Student: A leucine sits on a helix at this site, between an arginine and a tyrosine. What surrounds it, and what is meant to bind there?

Tutor: It lies on a mostly helical face of a STAS/SEC14 domain-containing protein from Desulfosarcina, among a mix of charged and aromatic side chains. The binder is a nanobody. Every structure and outcome here is a computational prediction, with no experimental measurement behind it.

Student: These are the sequences, numbered sequentially along each chain rather than by an antibody scheme.

Target: MQLSEFKAAGNVLTLEVREEIRKARFKAICEDMDRATAALGTVRLVLVMRHYPSFNSAEDFYDDLRFLRLYDHAIDRVAVVCDRFWKDSWVGIFSLFSGIRMQFFEMTQVRAVTRWIQGN

Starting nanobody: QVQLVESGGGLVQAGGSLRLSCAASGSISDFSVNGWYRQAPGKQRELVATIGVSGITNYADSVKGRFTISRDNAKNTVYLQMNSLKPEDTAVYYCRHLSLEGFLSPNYWGQGTQVTVSS

In silico complex, binder last:
Amino acid sequence: MQLSEFKAAGNVLTLEVREEIRKARFKAICEDMDRATAALGTVRLVLVMRHYPSFNSAEDFYDDLRFLRLYDHAIDRVAVVCDRFWKDSWVGIFSLFSGIRMQFFEMTQVRAVTRWIQGN
Amino acid sequence: QVQLVESGGGLVQAGGSLRLSCAASGSISDFSVNGWYRQAPGKQRELVATIGVSGITNYADSVKGRFTISRDNAKNTVYLQMNSLKPEDTAVYYCRHLSLEGFLSPNYWGQGTQVTVSS
Repeated sequence: MQLSEFKAAGNVLTLEVREEIRKARFKAICEDMDRATAALGTVRLVLVMRHYPSFNSAEDFYDDLRFLRLYDHAIDRVAVVCDRFWKDSWVGIFSLFSGIRMQFFEMTQVRAVTRWIQGN
Repeated sequence: QVQLVESGGGLVQAGGSLRLSCAASGSISDFSVNGWYRQAPGKQRELVATIGVSGITNYADSVKGRFTISRDNAKNTVYLQMNSLKPEDTAVYYCRHLSLEGFLSPNYWGQGTQVTVSS
């Protein structure tokens, strides 16, 4: 299958966010999710969240993560990899996505991300 | 808030057909995913079919080729056409609405409609 926003490796989909996700990109992300979940069933996500100048807190990624709620029936795990926010800030955000296993990683933890996203 | 009302359930003989409807009222966001789930007595609720933001559909293996989900956005109504019904399809069927509206209150369920398939 062809995806415009995510890169797929098996059932692992990787999305890079470098700026606020506006409506057009949000639609494209949802179209990718529709295609991927139809083809693969359950998926696991790696969201690489790079800060941009308007970021003041983890809540600034809140709208970027809202699409997860549309696909909670088909998402097994989400690894959030971020270059700025401390893990304690992300704990509060993750509690808003009950039913999805989510974990925060720093950009330097490539092996830990891989191990966790491919694990049981 | 969104309220969901299922209709169209009933008693039908094996091999028969039913069409379920799920009418939504209230504010509906631009982005939504809709689904049908079912729960047989003593079992966990299971996913039957979904229709995504772009209109792509997905089905449980047990219903592929027999059930069709569709959506009429003008009427805020989601349908499940159920053909070639089997006794194992007997369950309470629930519609589910997933939307961006109310991030803290993310999804809505209907009250359920009984489908009974006799052999």

How do they meet?

Tutor: That leucine, target L70, lies against binder V33, L98 and L100. The nanobody's CDR1 reaches target K23, F26 and K27, CDR2 covers target C30 and D34, and CDR3 runs along target Y62, R66 and R69. Each step changes the nanobody and is compared with the parent sequence, the best design so far.

Student: The first step is N107T, in CDR3. What happens?

Tutor: The modelled interface holds level, so the parent sequence stays. Neither side chain has a steady partner. Nearby, a backbone hydrogen bond to target R69 passes from binder F103 to S105, and binder P106 loses its contact with R69.

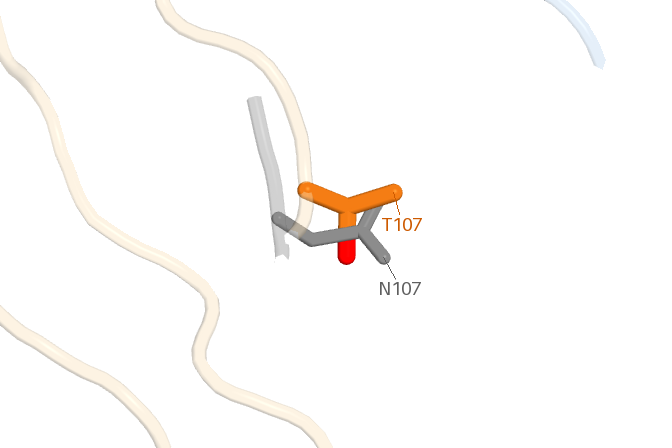
N107T, with no target residue near enough to draw; close-ups show old side chains in gray, new ones in orange and target residues in blue. Dashes in these pictures mark polar contacts in a single prediction; the text counts only contacts that most of the models share.

Student: What about T50D and G55L in CDR2, with S99Q in CDR3?

Tutor: The modelled interface deteriorates sharply, and the set is dropped. The old residues only graze target H73, D34 and L70, respectively. The variant has no reliable predicted placement, so the cause can't be singled out.

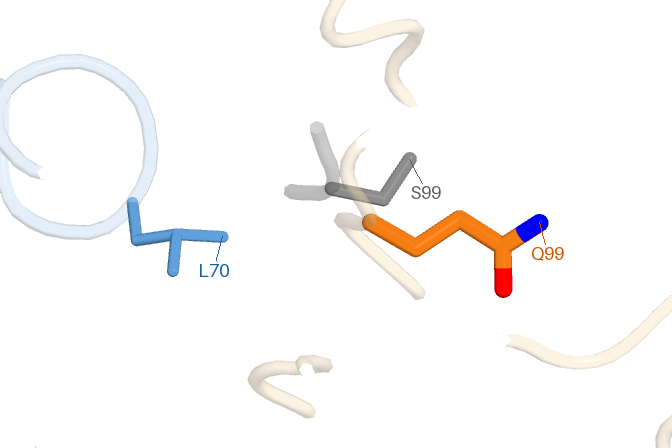
S99Q beside target L70.

Student: And S99Y with F103Y, both in CDR3?

Tutor: They make no appreciable predicted difference and aren't kept. Y99 skims target L70 as serine does. The more polar ring at 103 keeps target Y62 but trades target L96 for E59, perhaps an even exchange.

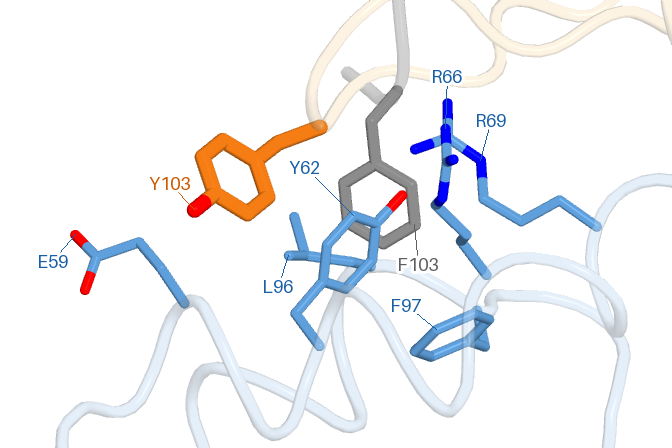
F103Y among target E59, Y62, R69 and L96.

Student: What does S32T do in CDR1?

Tutor: It is expected to help, and joins the parent sequence. Serine brushes target L70 and threonine has no steady contact, so the contacts don't explain the gain. The branched side chain might steady the loop.

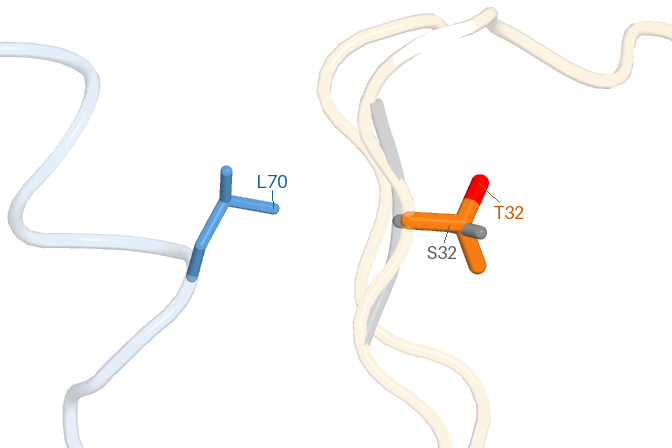
S32T near target L70.

Student: Next are S99T and L100A, in CDR3.

Tutor: The modelled interface improves, and both are carried forward. Alanine keeps leucine's contacts with target F26, R66 and L70, while T99 lightly touches target R69 and L70. Binder T50 now meets target H73 and binder F103 reaches target E59, though binder P106 leaves R69. Less bulk at 100 may let the loop settle, but neither change is tested alone.

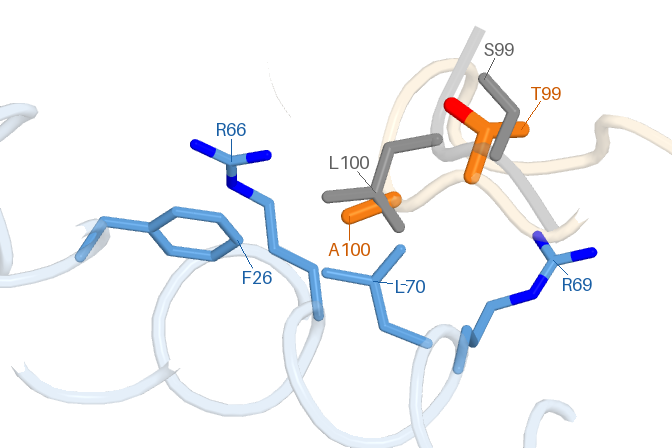
L100A and S99T with target F26, R66, R69 and L70.

Student: How do R96Y and L98P fare in the same loop?

Tutor: The prediction is essentially unchanged, so neither is adopted. Arginine's salt bridge to target D72 becomes a tyrosine hydrogen bond, and binder N107 also bonds to D72. Proline still rests against target L70. Neutral hydrogen bonds can apparently stand in for the charge pair.

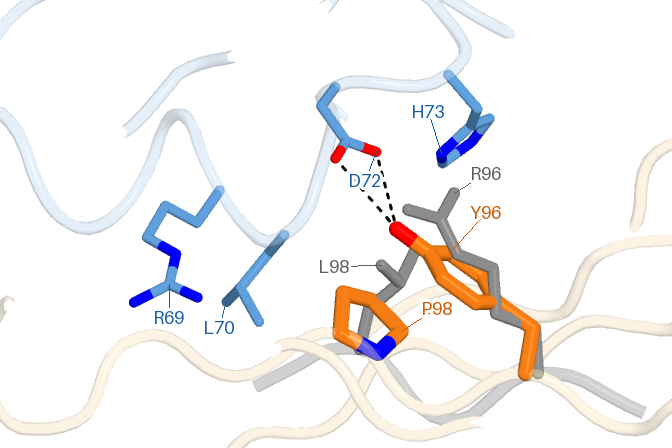
L98P and R96Y near target L70 and D72.

Student: Suppose we combine T32N, V53I and F103W, one in each CDR.

Tutor: That is expected to hurt badly, and the parent sequence stands. N32 loses a faint contact with target L70, while I53 keeps valine's contacts with target C30 and D34. Tryptophan retains target Y62 but loses E59 and L96. The larger ring may fit poorly, though any of the changes could contribute.

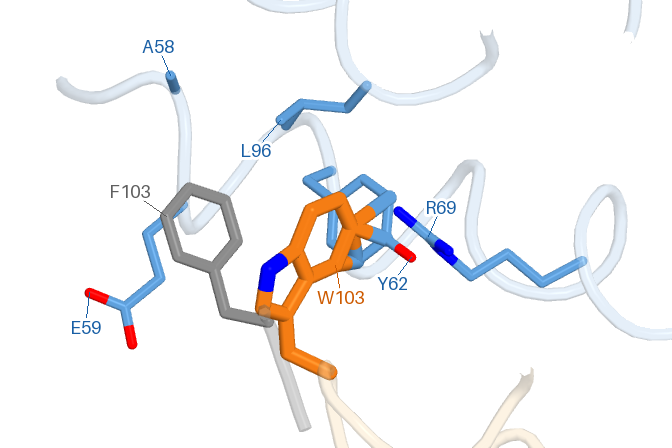
F103W with target E59, Y62 and L96.

Student: What about G52K, S54Y and N58L, all in CDR2?

Tutor: Here the modelled interface deteriorates severely, and all are discarded. In the parent sequence, G52 lies close to target D34, S54 hydrogen-bonds to it, and N58 bonds to the backbone of target T37. The variant has no dependable pose. Crowding and the loss of small polar side chains are plausible causes.

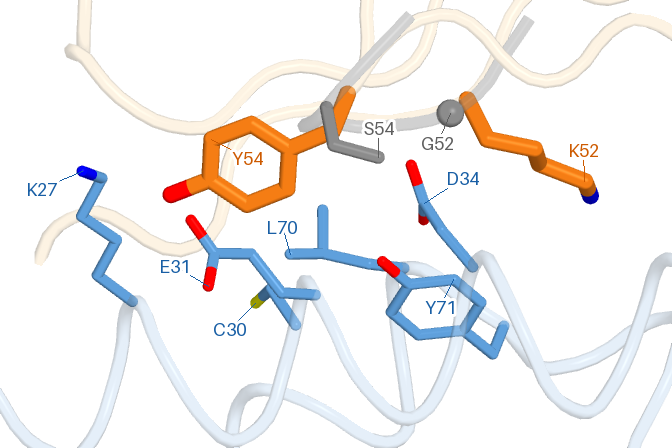
S54Y and G52K near target C30, E31, D34 and Y71.

Student: And G52I in CDR2 with L104N in CDR3?

Tutor: The pair is expected to hurt greatly and is left behind. G52 only skims target D34, and L104 skims target R69 and L96. With the variant's placement uncertain, I can only infer that isoleucine may need room that glycine doesn't.

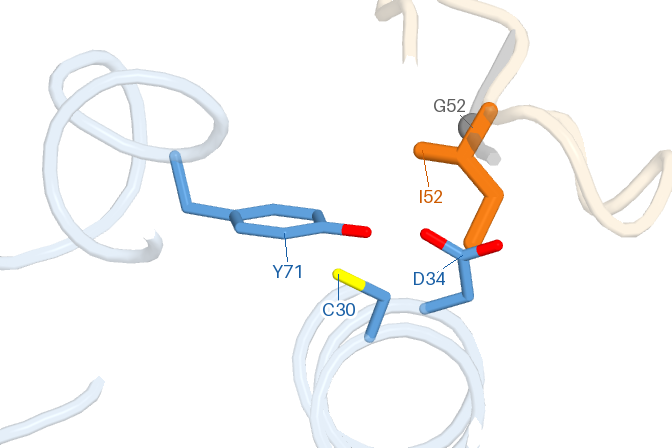
G52I laid onto the parent sequence's pose, with target C30, D34 and Y71.

Student: Now L98V and E101D, in CDR3?

Tutor: With these the modelled interface improves, and both enter the parent sequence. Valine preserves the hydrophobic contact with target L70. Aspartate gives up glutamate's faint contact with target R66, and binder V53 gains target Y71. Shorter side chains may seat the nanobody better, but the credit can't be divided.

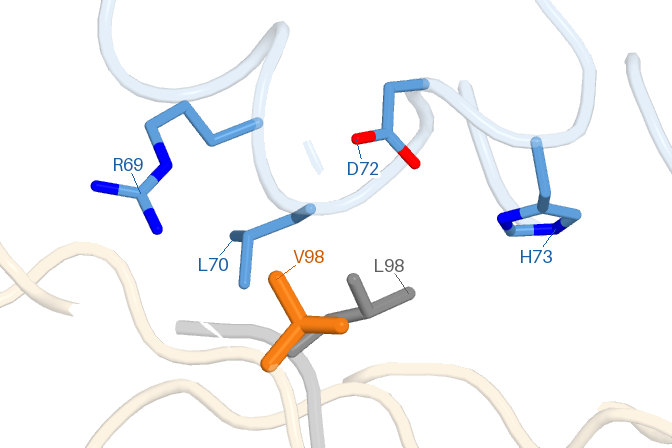
L98V with target R69, L70, D72 and H73.

Student: Does S105A, further along CDR3, matter?

Tutor: It is predicted to be neutral and isn't retained. The hydrogen bond to target R69 involves backbone and survives, so the hydroxyl seems dispensable. Binder A100 also picks up its contact with target F26 again.

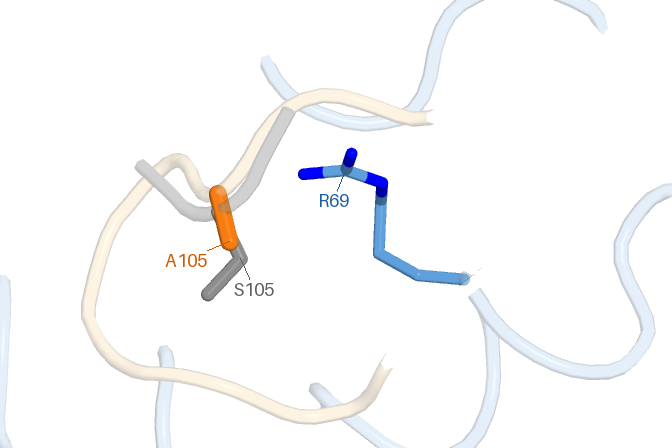
S105A beside target R69.

Student: What about G55T, in CDR2?

Tutor: It is expected to hurt, so glycine stays. Both residues just brush target D34, but binder V53 loses target Y71. Glycine allows backbone angles that threonine disfavors, which may help the loop position V53.

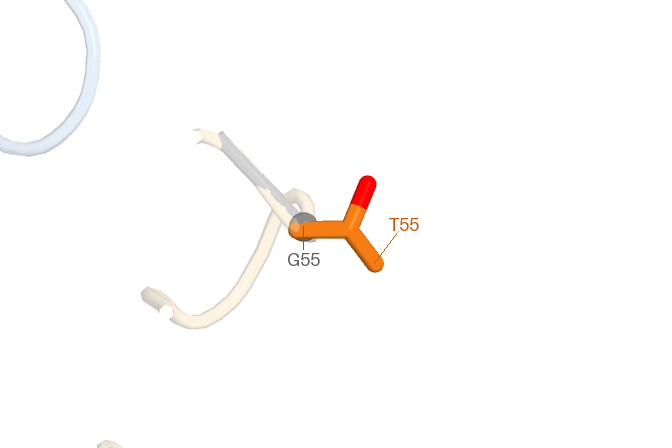
G55T, with no target residue near enough to draw.

Student: Then V53I and G55P in CDR2, with G102A in CDR3?

Tutor: The modelled interface deteriorates, and none is kept. I53 holds target C30 and D34 but misses Y71, and P55 drifts from D34, although binder S54 now rests against it. Position 102 swaps a light touch on target Y62 for one on R66. This fits a need for glycine at 55, without isolating it.

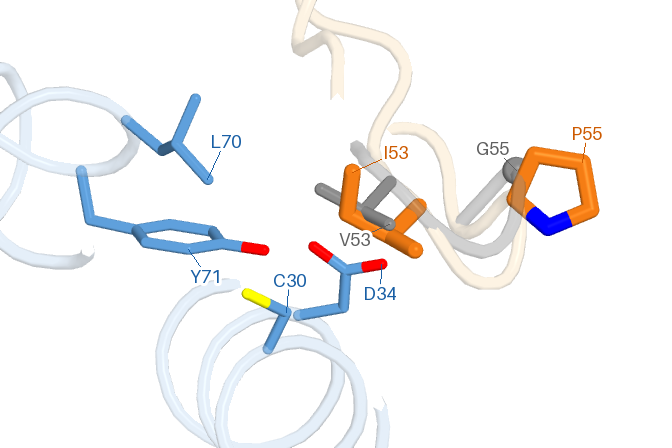
V53I and G55P near target C30, D34 and Y71.

Student: How does N107T do in the current parent sequence?

Tutor: The modelled interface is about as good as before, so asparagine remains. Threonine gives up only marginal contacts with target R69 and D72, which probably contribute little.

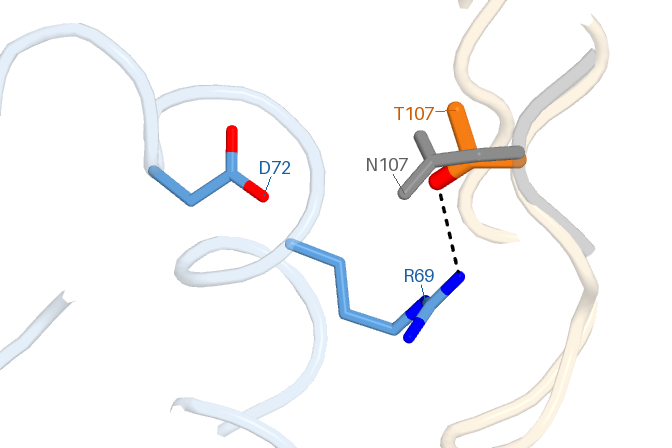
N107T near target R69 and D72.

Student: And G52D with I56D, in CDR2?

Tutor: These are expected to hurt a great deal and are rejected. G52 sits just within reach of target D34 and Y71, and I56 lies against target D34 and R35. No trustworthy pose emerges. The new carboxylates could repel D34, and position 52 may again lack room.

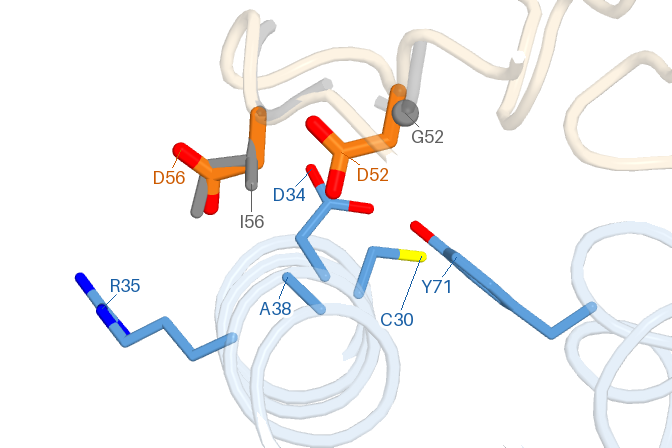
I56D and G52D laid onto the parent sequence's pose, with target D34, R35 and Y71.

Student: What comes of G102D with N107T, in CDR3?

Tutor: There is no clear predicted shift, and the parent sequence is unchanged. D102 grazes target Y62 as glycine does. T107 forms a hydrogen bond to target R69, with no evident benefit.

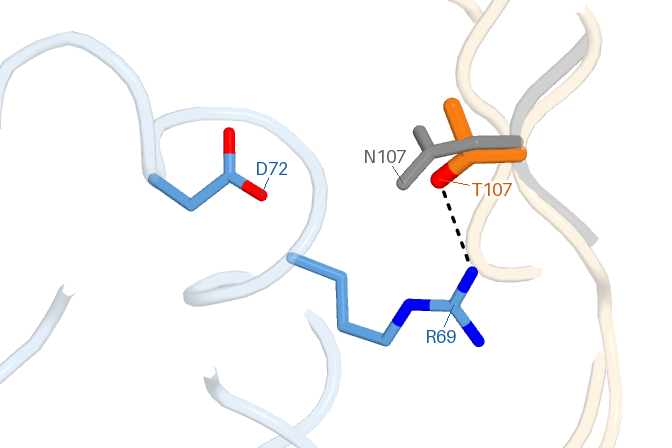
N107T with target R69 and D72.

Student: And D30E, in CDR1?

Tutor: The prediction comes out level, so it isn't taken up. Either acid forms the salt bridge with target K23, whose flexible side chain probably accommodates both lengths.

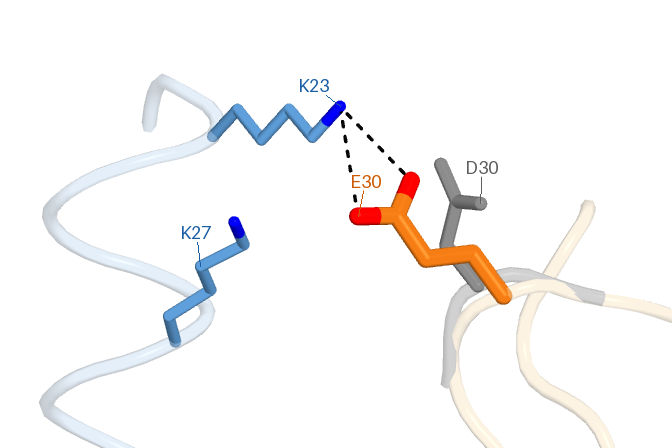
D30E with target K23 and K27.

Student: What about D30E together with G102D and L104G in CDR3?

Tutor: The modelled interface improves, and all are kept. E30 maintains the bridge to target K23. Light contacts give way to backbone hydrogen bonds, from D102 to target Y62 and R69 and from G104 to R69. Binder P106 returns to R69, while binder S105 loses its bond there. The earlier neutral steps with D30E and G102D suggest that glycine lets the loop rearrange, but L104G is never tested alone.

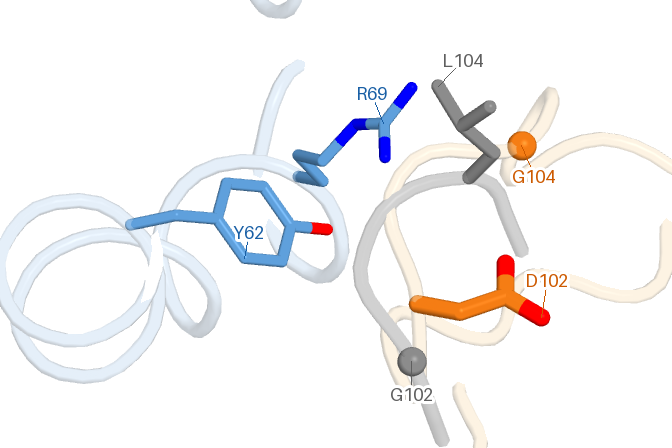
G102D and L104G with target Y62 and R69.

Student: Which design is best overall?

Tutor: That last one, whose modelled interface is confident and greatly improved over the start. It carries D30E, S32T, L98V, S99T, L100A, E101D, G102D and L104G.

Final nanobody: QVQLVESGGGLVQAGGSLRLSCAASGSISEFTVNGWYRQAPGKQRELVATIGVSGITNYADSVKGRFTISRDNAKNTVYLQMNSLKPEDTAVYYCRHVTADDFGSPNYWGQGTQVTVSS

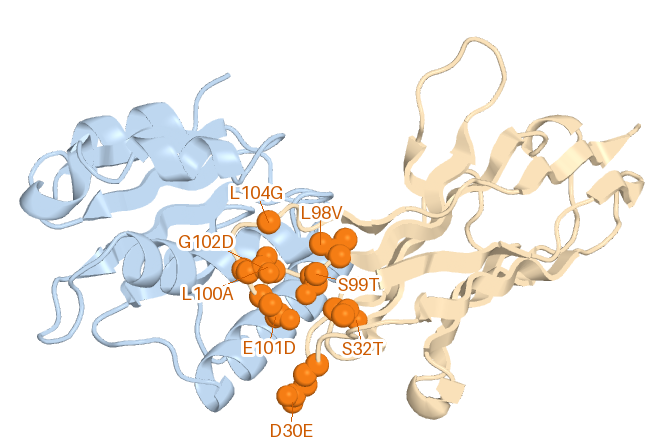
The final complex, with the target pale blue, the binder pale orange and side chains that differ from the start as orange spheres.

Student: So what does this target want from a binder?

Tutor: The predictions favor compact hydrophobic side chains around target L70, here binder V33, V98 and A100, with binder V53 against target C30 and Y71. Aromatic rings flank them: binder F31 against target F26, and F103 against target Y62 and L96. Binder acids E30 and D101 pair with target K23 and R66, while target D72 accepts arginine or a neutral hydrogen-bond donor. Target R69 suits a CDR3 that offers its backbone, and target D34 suits a small polar S54 with hydrophobic I56 alongside.

They also favor keeping glycine at binder 52 and 55. Every variant replacing either is predicted to be worse, though only G55T is isolated. On evidence from combined changes, they argue against extra bulk or negative charge in CDR2 near target D34, and against tryptophan at binder 103.